# A nanobody against a Pseudomonadales DNA-binding protein

The target was a DNA-binding protein from Pseudomonadales.

Target sequence: MDSVRDRALQLIKAVGPKRLSEKGGKNYDRWRNISSEKIRIGTEEIGILAEAFPEYALWLVSGRVEPEGGHRSPDYDEANRNLTDQDAG

Starting nanobody, numbered sequentially along the chain: ELQLVESGGGLVQAGGSLTVSCAASGFTISTYLMGWSRQAPGKERELVAAILSNGFTVYADTVKGRFTISRDNAKNTLYLQMNSLKPEDTAMYYCAKIGDGGDDGPAYWGQGTQVTVSG

Co-folded model of the target and the binder:
């Protein structure tokens, strides 16, 4: 069973520090250092992620996906790549 | 030491409304991920709502549009306003400090408050 921090780190690695810095809140170096695990992710970063990716927010805080309601995970999207074009919000 | 004390549960008719509260001590709720989970008899505990430190809110689909999570940082108190209640909302409701990692499930929660929806 993974933690909120583990899922947040997974999302950061899947999105990448460049895209994350383009969404605002923290710079490229901050996201890069979190992604490489040189610094620890905190609740501030988790809040930024949830706001930037509301489609992942429920999974982020709880580990659950509810695809019929638009609540997905990076793993769900990877497994359903051909179907992800419909998954806004 | 950390404490979460839930209150405000009770019996309510279907279609009715109820607010449950959670008084926190030993930590500042505004700096953590906070949430409400519920557990009905014979079922697993499920997260229904969360509020992140930046104020962003998250809801399970089963309660979206009917429940509102909020907090009063001056009182260090978390709230769940429940509207349009249904019998399937009957459960023990737990306030949770969800935490930032290292733990399975919520990092800490209280004893819960019972909500029973009749009709």
């Amino acid at each position: 069973m993974d933690s909120v921090r583990d899922r947040a780190l997974q999302l950061i690695k899947a999105v990448g520090p460049k895209r994350l810095s383009e969404k605002g809140g923290k710079n490229y170096d901050r996201w890069r250092n979190i992604s490489s695990e040189k610094i620890r992710i905190g609740t501030e970063e988790i809040g930024i992620l949830a706001e930037a990716f509301p489609e992942y927010a429920l999974w982020l805080v709880s580990g659950r996906v509810e695809p019929e309601g638009g609540h997905r995970s990076p793993d769900y999207d990877e497994a359903n790549r051909n179907l992800t074009d419909q998954d806004a919000g | 030491e950390l404490q979460l004390v839930e209150s405000g549960g009770g019996l309510v008719q279907a279609g009715g409304s109820l607010t449950v509260s959670c008084a926190a001590s030993g930590f500042t709720i505004s700096t953590y991920l906070m949430g409400w989970s519920r557990q009905a008899p014979g079922k697993e505990r499920e997260l229904v709502a969360a509020i992140l430190s930046n104020g962003f809110t998250v809801y399970a689909d089963t309660v979206k549009g009917r429940f509102t999570i909020s907090r009063d940082n001056a009182k260090n108190t978390l709230y769940l306003q429940m509207n349009s209640l249904k019998p399937e909302d009957t459960a023990m409701y737990y306030c949770a400090k969800i935490g930032d990692g290292g733990d399975d499930g919520p990092a800490y929660w209280g004893q819960g408050t019972q909500v029973t929806v009749s009709g």

No binding was measured; every structure and outcome here is a computed prediction.

## CDR2 and CDR3 near target Ile46

Relative to the starting design, L52K made the predicted interaction much weaker. Binder Leu52 had rested against target Ile46 and Gly47, whereas the lysine variant could not be placed reliably. A charge was probably costly to bury on this nonpolar stretch of helix.

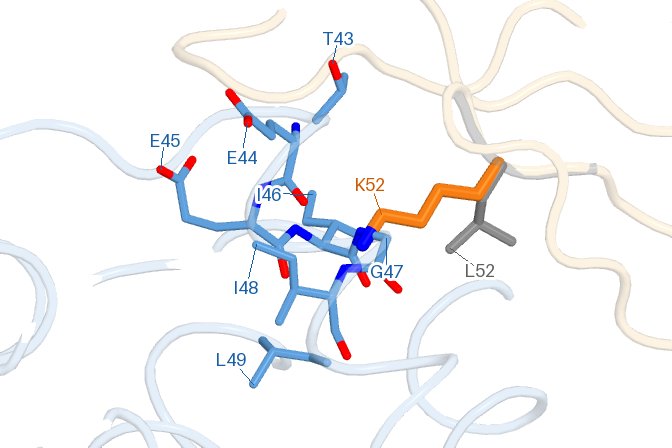
L52K laid onto the earlier pose near target Ile46 and Gly47, with the old side chain gray, the new one orange and target residues blue. Only one of the repeated predictions is pictured each time, with dashes for its possible hydrogen bonds; the text goes by what most predictions agree on, which may be fewer bonds.

Under D104V, the predicted affinity moved upward. Binder Asp104 had no steady partner, while valine brushed target Ile41, Thr43 and Ile46, a largely nonpolar patch that plausibly suited it better. Elsewhere, binder Phe56 reached target Pro54, binder Asp100 met target Ser3, and the backbone of binder Tyr59 hydrogen-bonded to target His71. This became the best design so far, and D104V was carried forward.

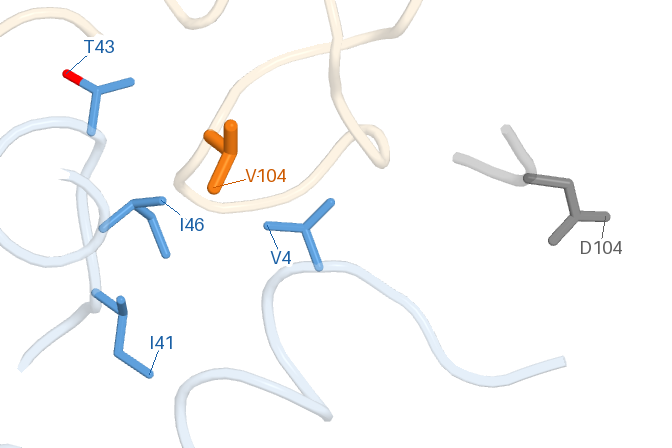
D104V in the new pose, with target Val4, Ile41, Thr43 and Ile46.

## CDR1 and the neighboring loops

Next came T31S, L33Y and I98T together. Relative to the best design so far, the computed affinity was sharply lowered. Binder Ser31 kept the backbone hydrogen bond to target Thr43, but Tyr33 lay against target Val4 and Ile46, where leucine had by then settled on Thr43 and Ile46. Binder position 98 traded light contact with target Val4 and Val61 for Thr43, and binder Asp100 lost target Ser3 and Arg5. The bulky tyrosine may have disturbed the fit.

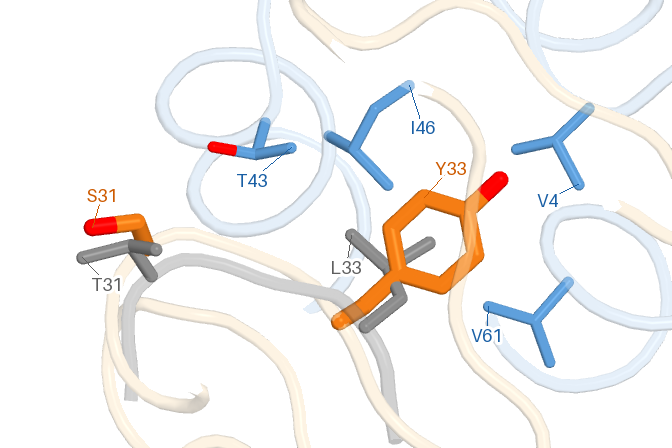
L33Y and T31S with target Val4, Thr43, Ile46 and Val61.

T31Y, V58L and D103M amounted to a large predicted impairment. Binder positions 31 and 103 lost their hydrogen bonds to target Thr43 and Ile41. The nanobody docked differently, with its position 58 leaving target Ala57 and Leu58 for Tyr76, Asn80 and Leu83. No single edit could be blamed.

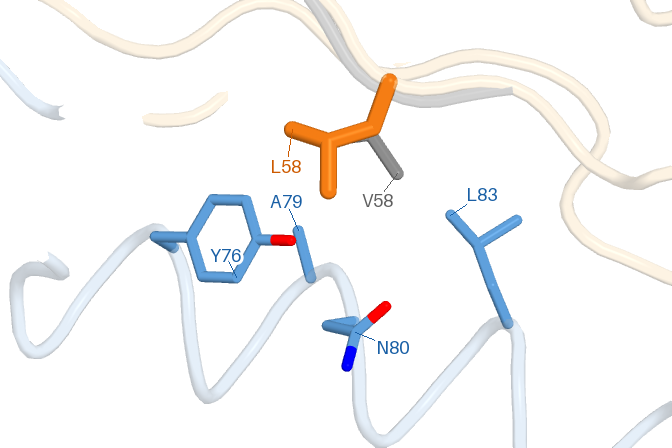
V58L in the new pose, with target Tyr76, Asn80 and Leu83.

## CDR2 and CDR3 across the target helices

Compared with the best design so far, F56V made the modelled interaction weaker. The ring of binder Phe56 had spanned target Ala50, Glu51 and Pro54, while valine reached only Glu51. Being hydrophobic was apparently not enough without the ring's reach.

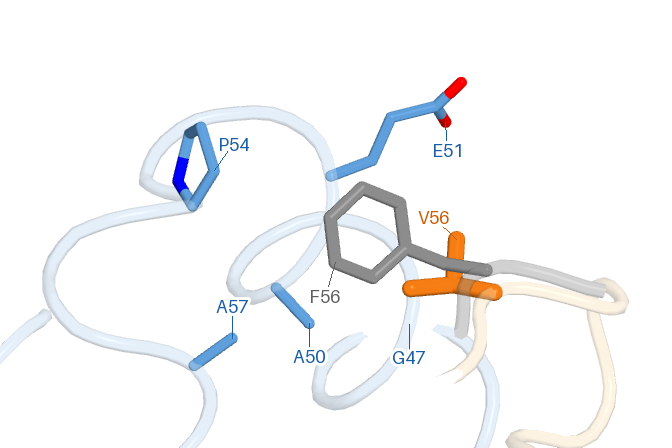
F56V with target Ala50, Glu51 and Pro54.

Under F56K, D100E and D103F, the expected affinity fell steeply, and no dependable complex emerged. The edits removed the same ring along with binder Asp100 and Asp103, which had hydrogen-bonded to the target backbone at Arg5 and Ile41. Any of these losses could have contributed.

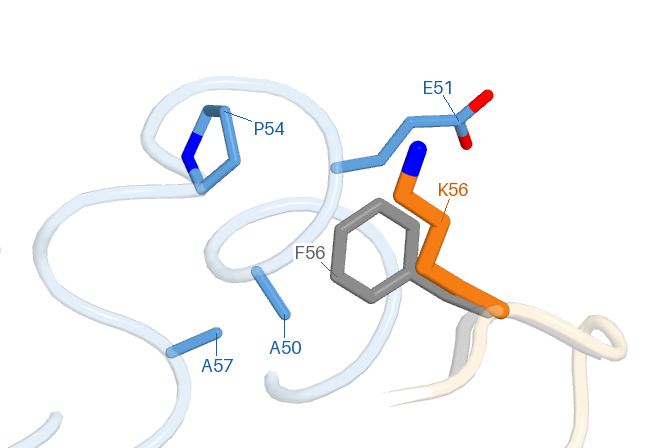
F56K laid onto the earlier pose near target Ala50, Glu51 and Pro54.

## Around target Val4, Thr43 and Val61

The next edit was I98Y. Against the best design so far, the predicted affinity was lowered. Binder Ile98 had only grazed target Val4 and Val61, and tyrosine pressed more fully against Val4. However, binder Leu33 lost target Thr43 and Ile46, and binder Ser53 lost its hydrogen bond to the Thr43 backbone. The larger residue seemed to gain contact at its neighbors' expense.

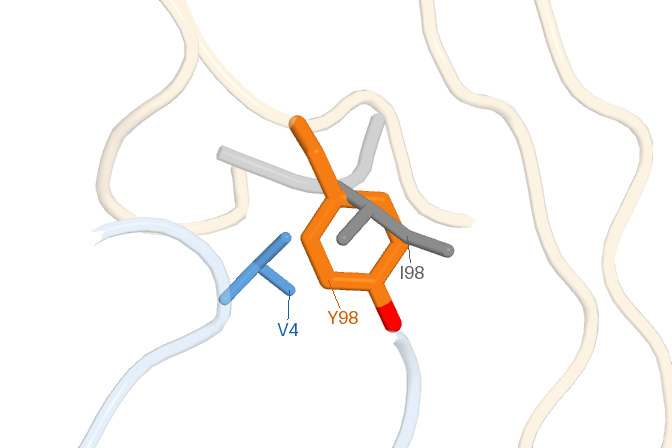
I98Y in the new pose, beside target Val4.

L33F was a probable impairment of modelled binding. Phenylalanine met target Thr43 and Ile46 just as leucine had, but binder Thr31 and Ser53 lost their hydrogen bonds to Thr43. The rigid ring may have nudged those groups out of alignment.

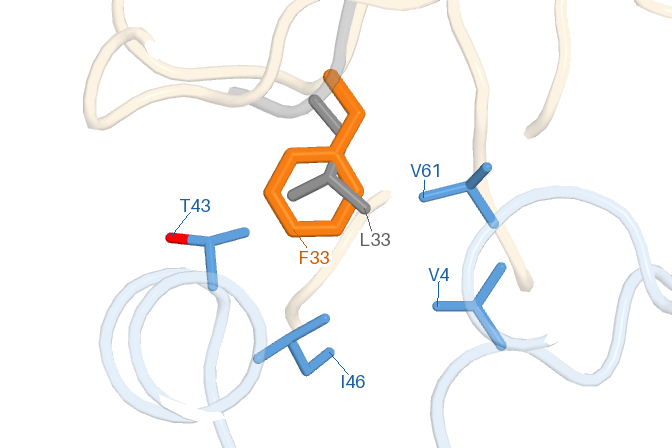
L33F with target Val4, Thr43, Ile46 and Val61.

Relative to the best design so far, L33M, A50F and L52S made the predicted interaction far weaker. No trustworthy pose remained to explain why. Serine probably could not replace binder Leu52's nonpolar contact with target Ile46 and Gly47, and enlarging binder Ala50 may have crowded target Val61.

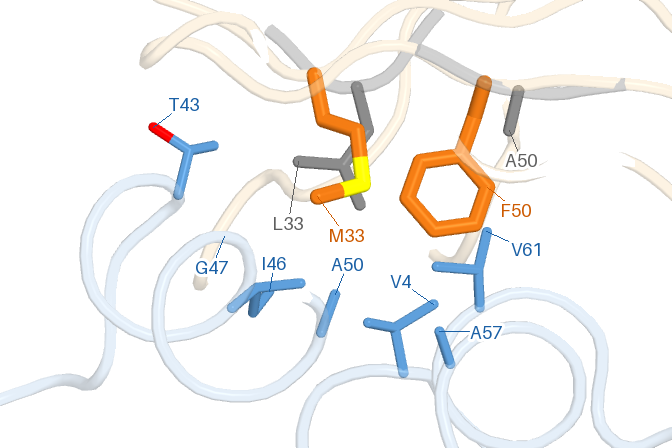
L33M and A50F with target Thr43, Ile46 and Val61.

Under L33N, I98L and D103T, the computed affinity dropped a long way, and the binder's placement became uncertain. A polar amide may have been a poor partner for target Ile46, and threonine may not have reproduced binder Asp103's bond to the target Ile41 backbone.

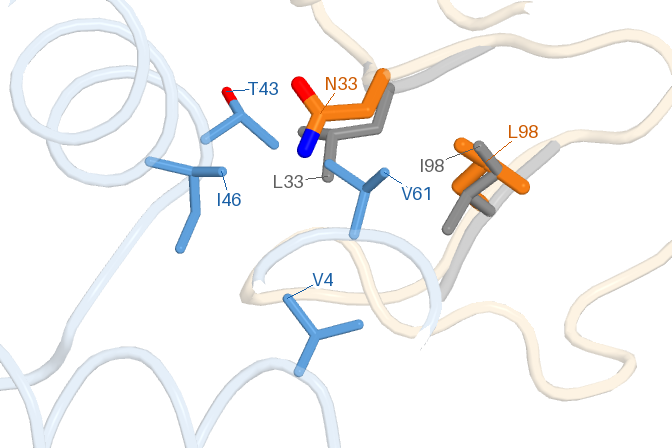
L33N and I98L laid onto the earlier pose near target Val4, Thr43, Ile46 and Val61.

Another design combined Y32N, L33Q and D103S. Its predicted affinity was greatly lowered from the best design so far, again without a reliable complex. Binder Tyr32 had only skimmed target Thr43. As in the previous design, binder Leu33 turned polar and Asp103 was replaced, so their effects could not be separated.

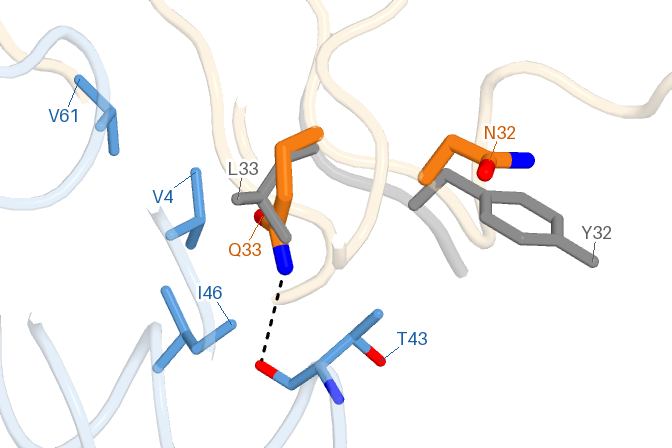
L33Q and Y32N with target Val4, Thr43, Ile46 and Val61.

A50W was a likely setback for predicted binding. Binder Ala50 had scarcely reached target Val61, whereas tryptophan covered Leu58, Val61 and Ser62 and hydrogen-bonded to the Val61 backbone. Yet binder Leu33 lost target Thr43 and Ile46, binder Leu47 lost target Ser62, and binder Asp61 approached the like charge of target Glu66. The bulk plausibly shifted the wider interface.

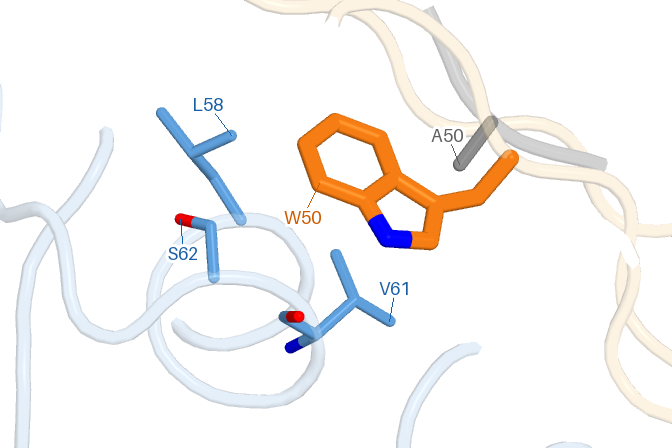
A50W with target Leu58, Val61 and Ser62.

## Polar contacts from target Arg40 to Glu51

Against the best design so far, S53T, N54S and V104D made the computed interaction much weaker. Binder Thr53 touched target Thr43 without serine's hydrogen bond. Binder Asn54 had bonded to target Glu51 and the Gly47 backbone, while the shorter serine merely grazed Glu51. V104D undid the earlier gain, leaving aspartate loosely near target Ser3 and Arg5. These losses may have added up.

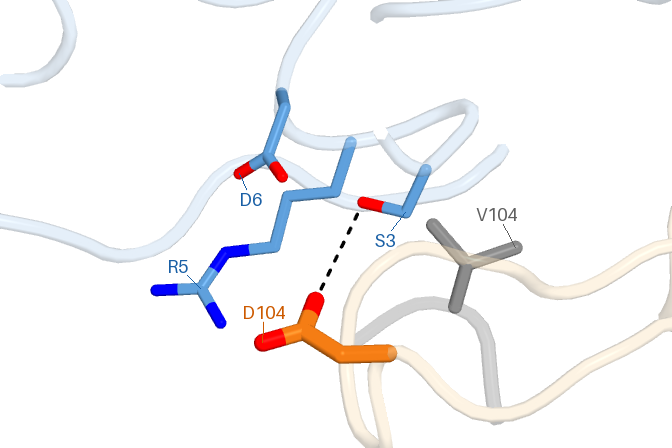
V104D in the new pose, with target Ser3, Arg5 and Asp6.

Under L33S, A50M and S53Q, the modelled affinity moved far downward. The nanobody took a different pose, with its Met50 against target Ala57, Leu58 and Val61, its Ser33 just reaching Val61, and its Gln53 lacking a steady partner. Binder positions 33 and 53 had both contacted target Thr43, which may have helped set the orientation.

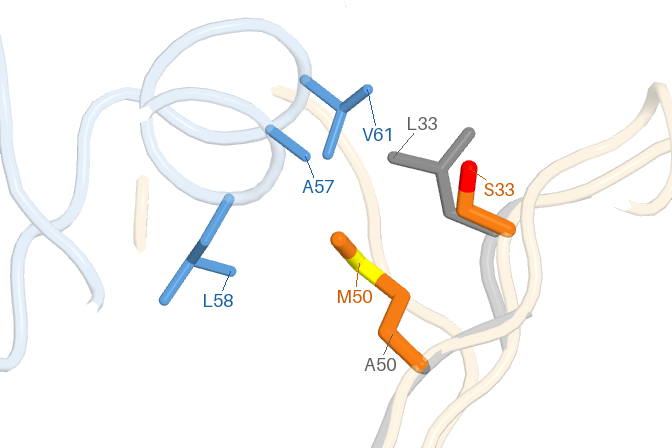
L33S and A50M in the new pose, with target Ala57, Leu58 and Val61.

D103Q was then tried alone. Relative to the best design so far, the expected affinity was lowered. Binder Asp103 had lain against target Arg40 and Ile41 and bonded to the Ile41 backbone. Glutamine held no steady contact, and binder Asp100 also released target Ser3 and Arg5. A short, negatively charged side chain probably suited this spot beside an arginine.

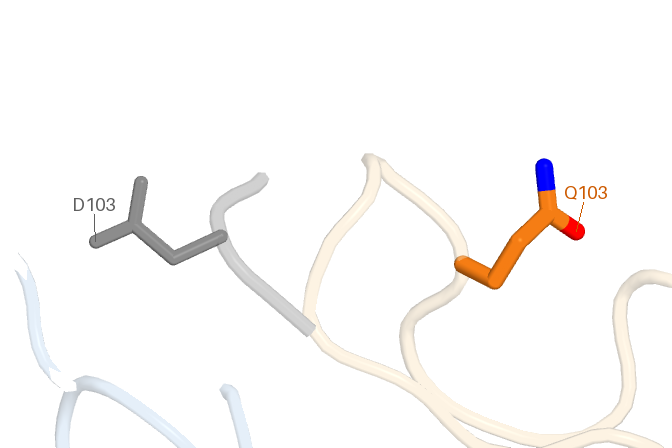
D103Q, with the old binder laid onto the new pose.

T31S was a probable wash for predicted binding and was not kept. The hydrogen bond to target Thr43 survived, presumably because it came from the binder's backbone and did not need threonine's methyl group. A new salt bridge between binder Asp103 and target Arg5 brought no evident net benefit.

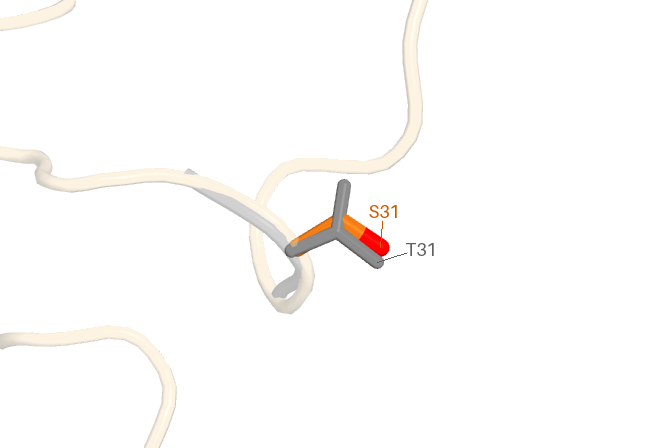
T31S, with no target residue close enough to be drawn.

## CDR2 from target Thr43 to Ala57

Relative to the best design so far, F56I made the predicted interaction weaker. Isoleucine kept target Ala50 and Glu51 but, like valine, missed Pro54. Binder Asn54 and Tyr59 also lost their hydrogen bonds to target Glu51 and His71. A broad ring again seemed to fit better than a branched side chain.

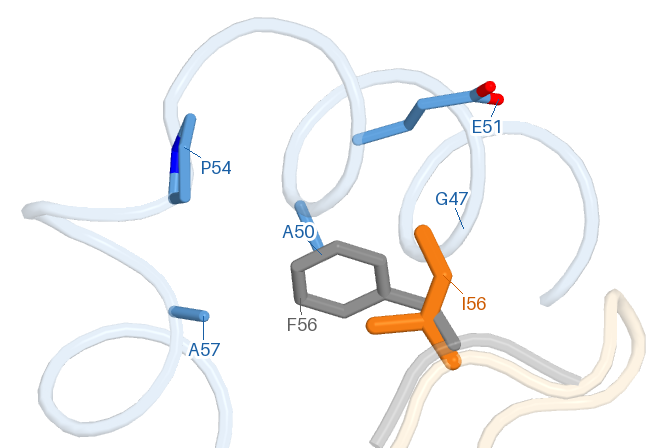
F56I with target Ala50, Glu51 and Pro54.

Under L52F, S53R and D100E, the predicted affinity moved upward, and all three edits were kept. Binder Phe52 retained target Ile46 and Gly47 and extended to Ala50 and Ala57. Binder Arg53 both leaned on target Thr43 and hydrogen-bonded to it. Binder Glu100 gave up target Ser3 and Arg5 for a faint contact with Arg40, against which binder Asp103 no longer rested. Binder Leu33 left target Thr43 and Ile46 for Val61, joined there by binder Leu47 and Ala50. Wider nonpolar coverage is a plausible explanation, but none of these edits was tested alone.

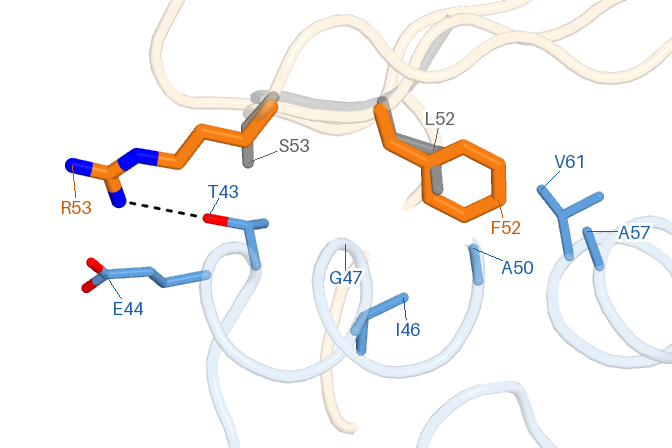
L52F and S53R with target Thr43, Ile46, Gly47, Ala50 and Ala57.

## The whole interface

That design was the best overall, carrying L52F, S53R, D100E and D104V. It was predicted to bind better than the start, with moderate confidence in the modelled interface.

Final sequence: ELQLVESGGGLVQAGGSLTVSCAASGFTISTYLMGWSRQAPGKERELVAAIFRNGFTVYADTVKGRFTISRDNAKNTLYLQMNSLKPEDTAMYYCAKIGEGGDVGPAYWGQGTQVTVSG

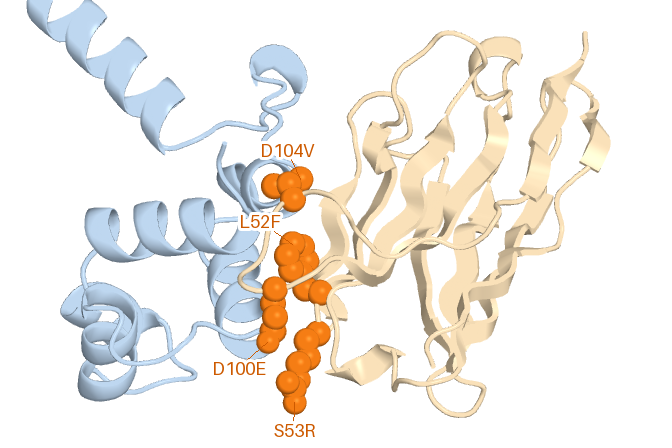
The final complex, with the target pale blue, the binder pale orange and side chains that differ from the start as orange spheres.

The predictions favored a binder that laid CDR2 across the target's helices. Its position 52 suited leucine or phenylalanine over target Ile46 and Gly47, its position 56 an aromatic ring reaching target Pro54, and its Val58 covered target Ala57 and Leu58. Around these, the favored designs kept hydrogen bonds from binder position 53 and the backbone of position 31 to target Thr43, and from binder Asn54 to target Gly47 and Glu51. In CDR3, valine at 104 was the only gain isolated to one edit, and aspartate was preferred to glutamine at 103.

The predictions argued against lysine at binder position 52, smaller branched residues at 56, and bulky aromatics at 33, 50 or 98, where leucine, alanine and isoleucine fared better. Added bulk at those three positions kept or gained local contacts but cost others across the interface.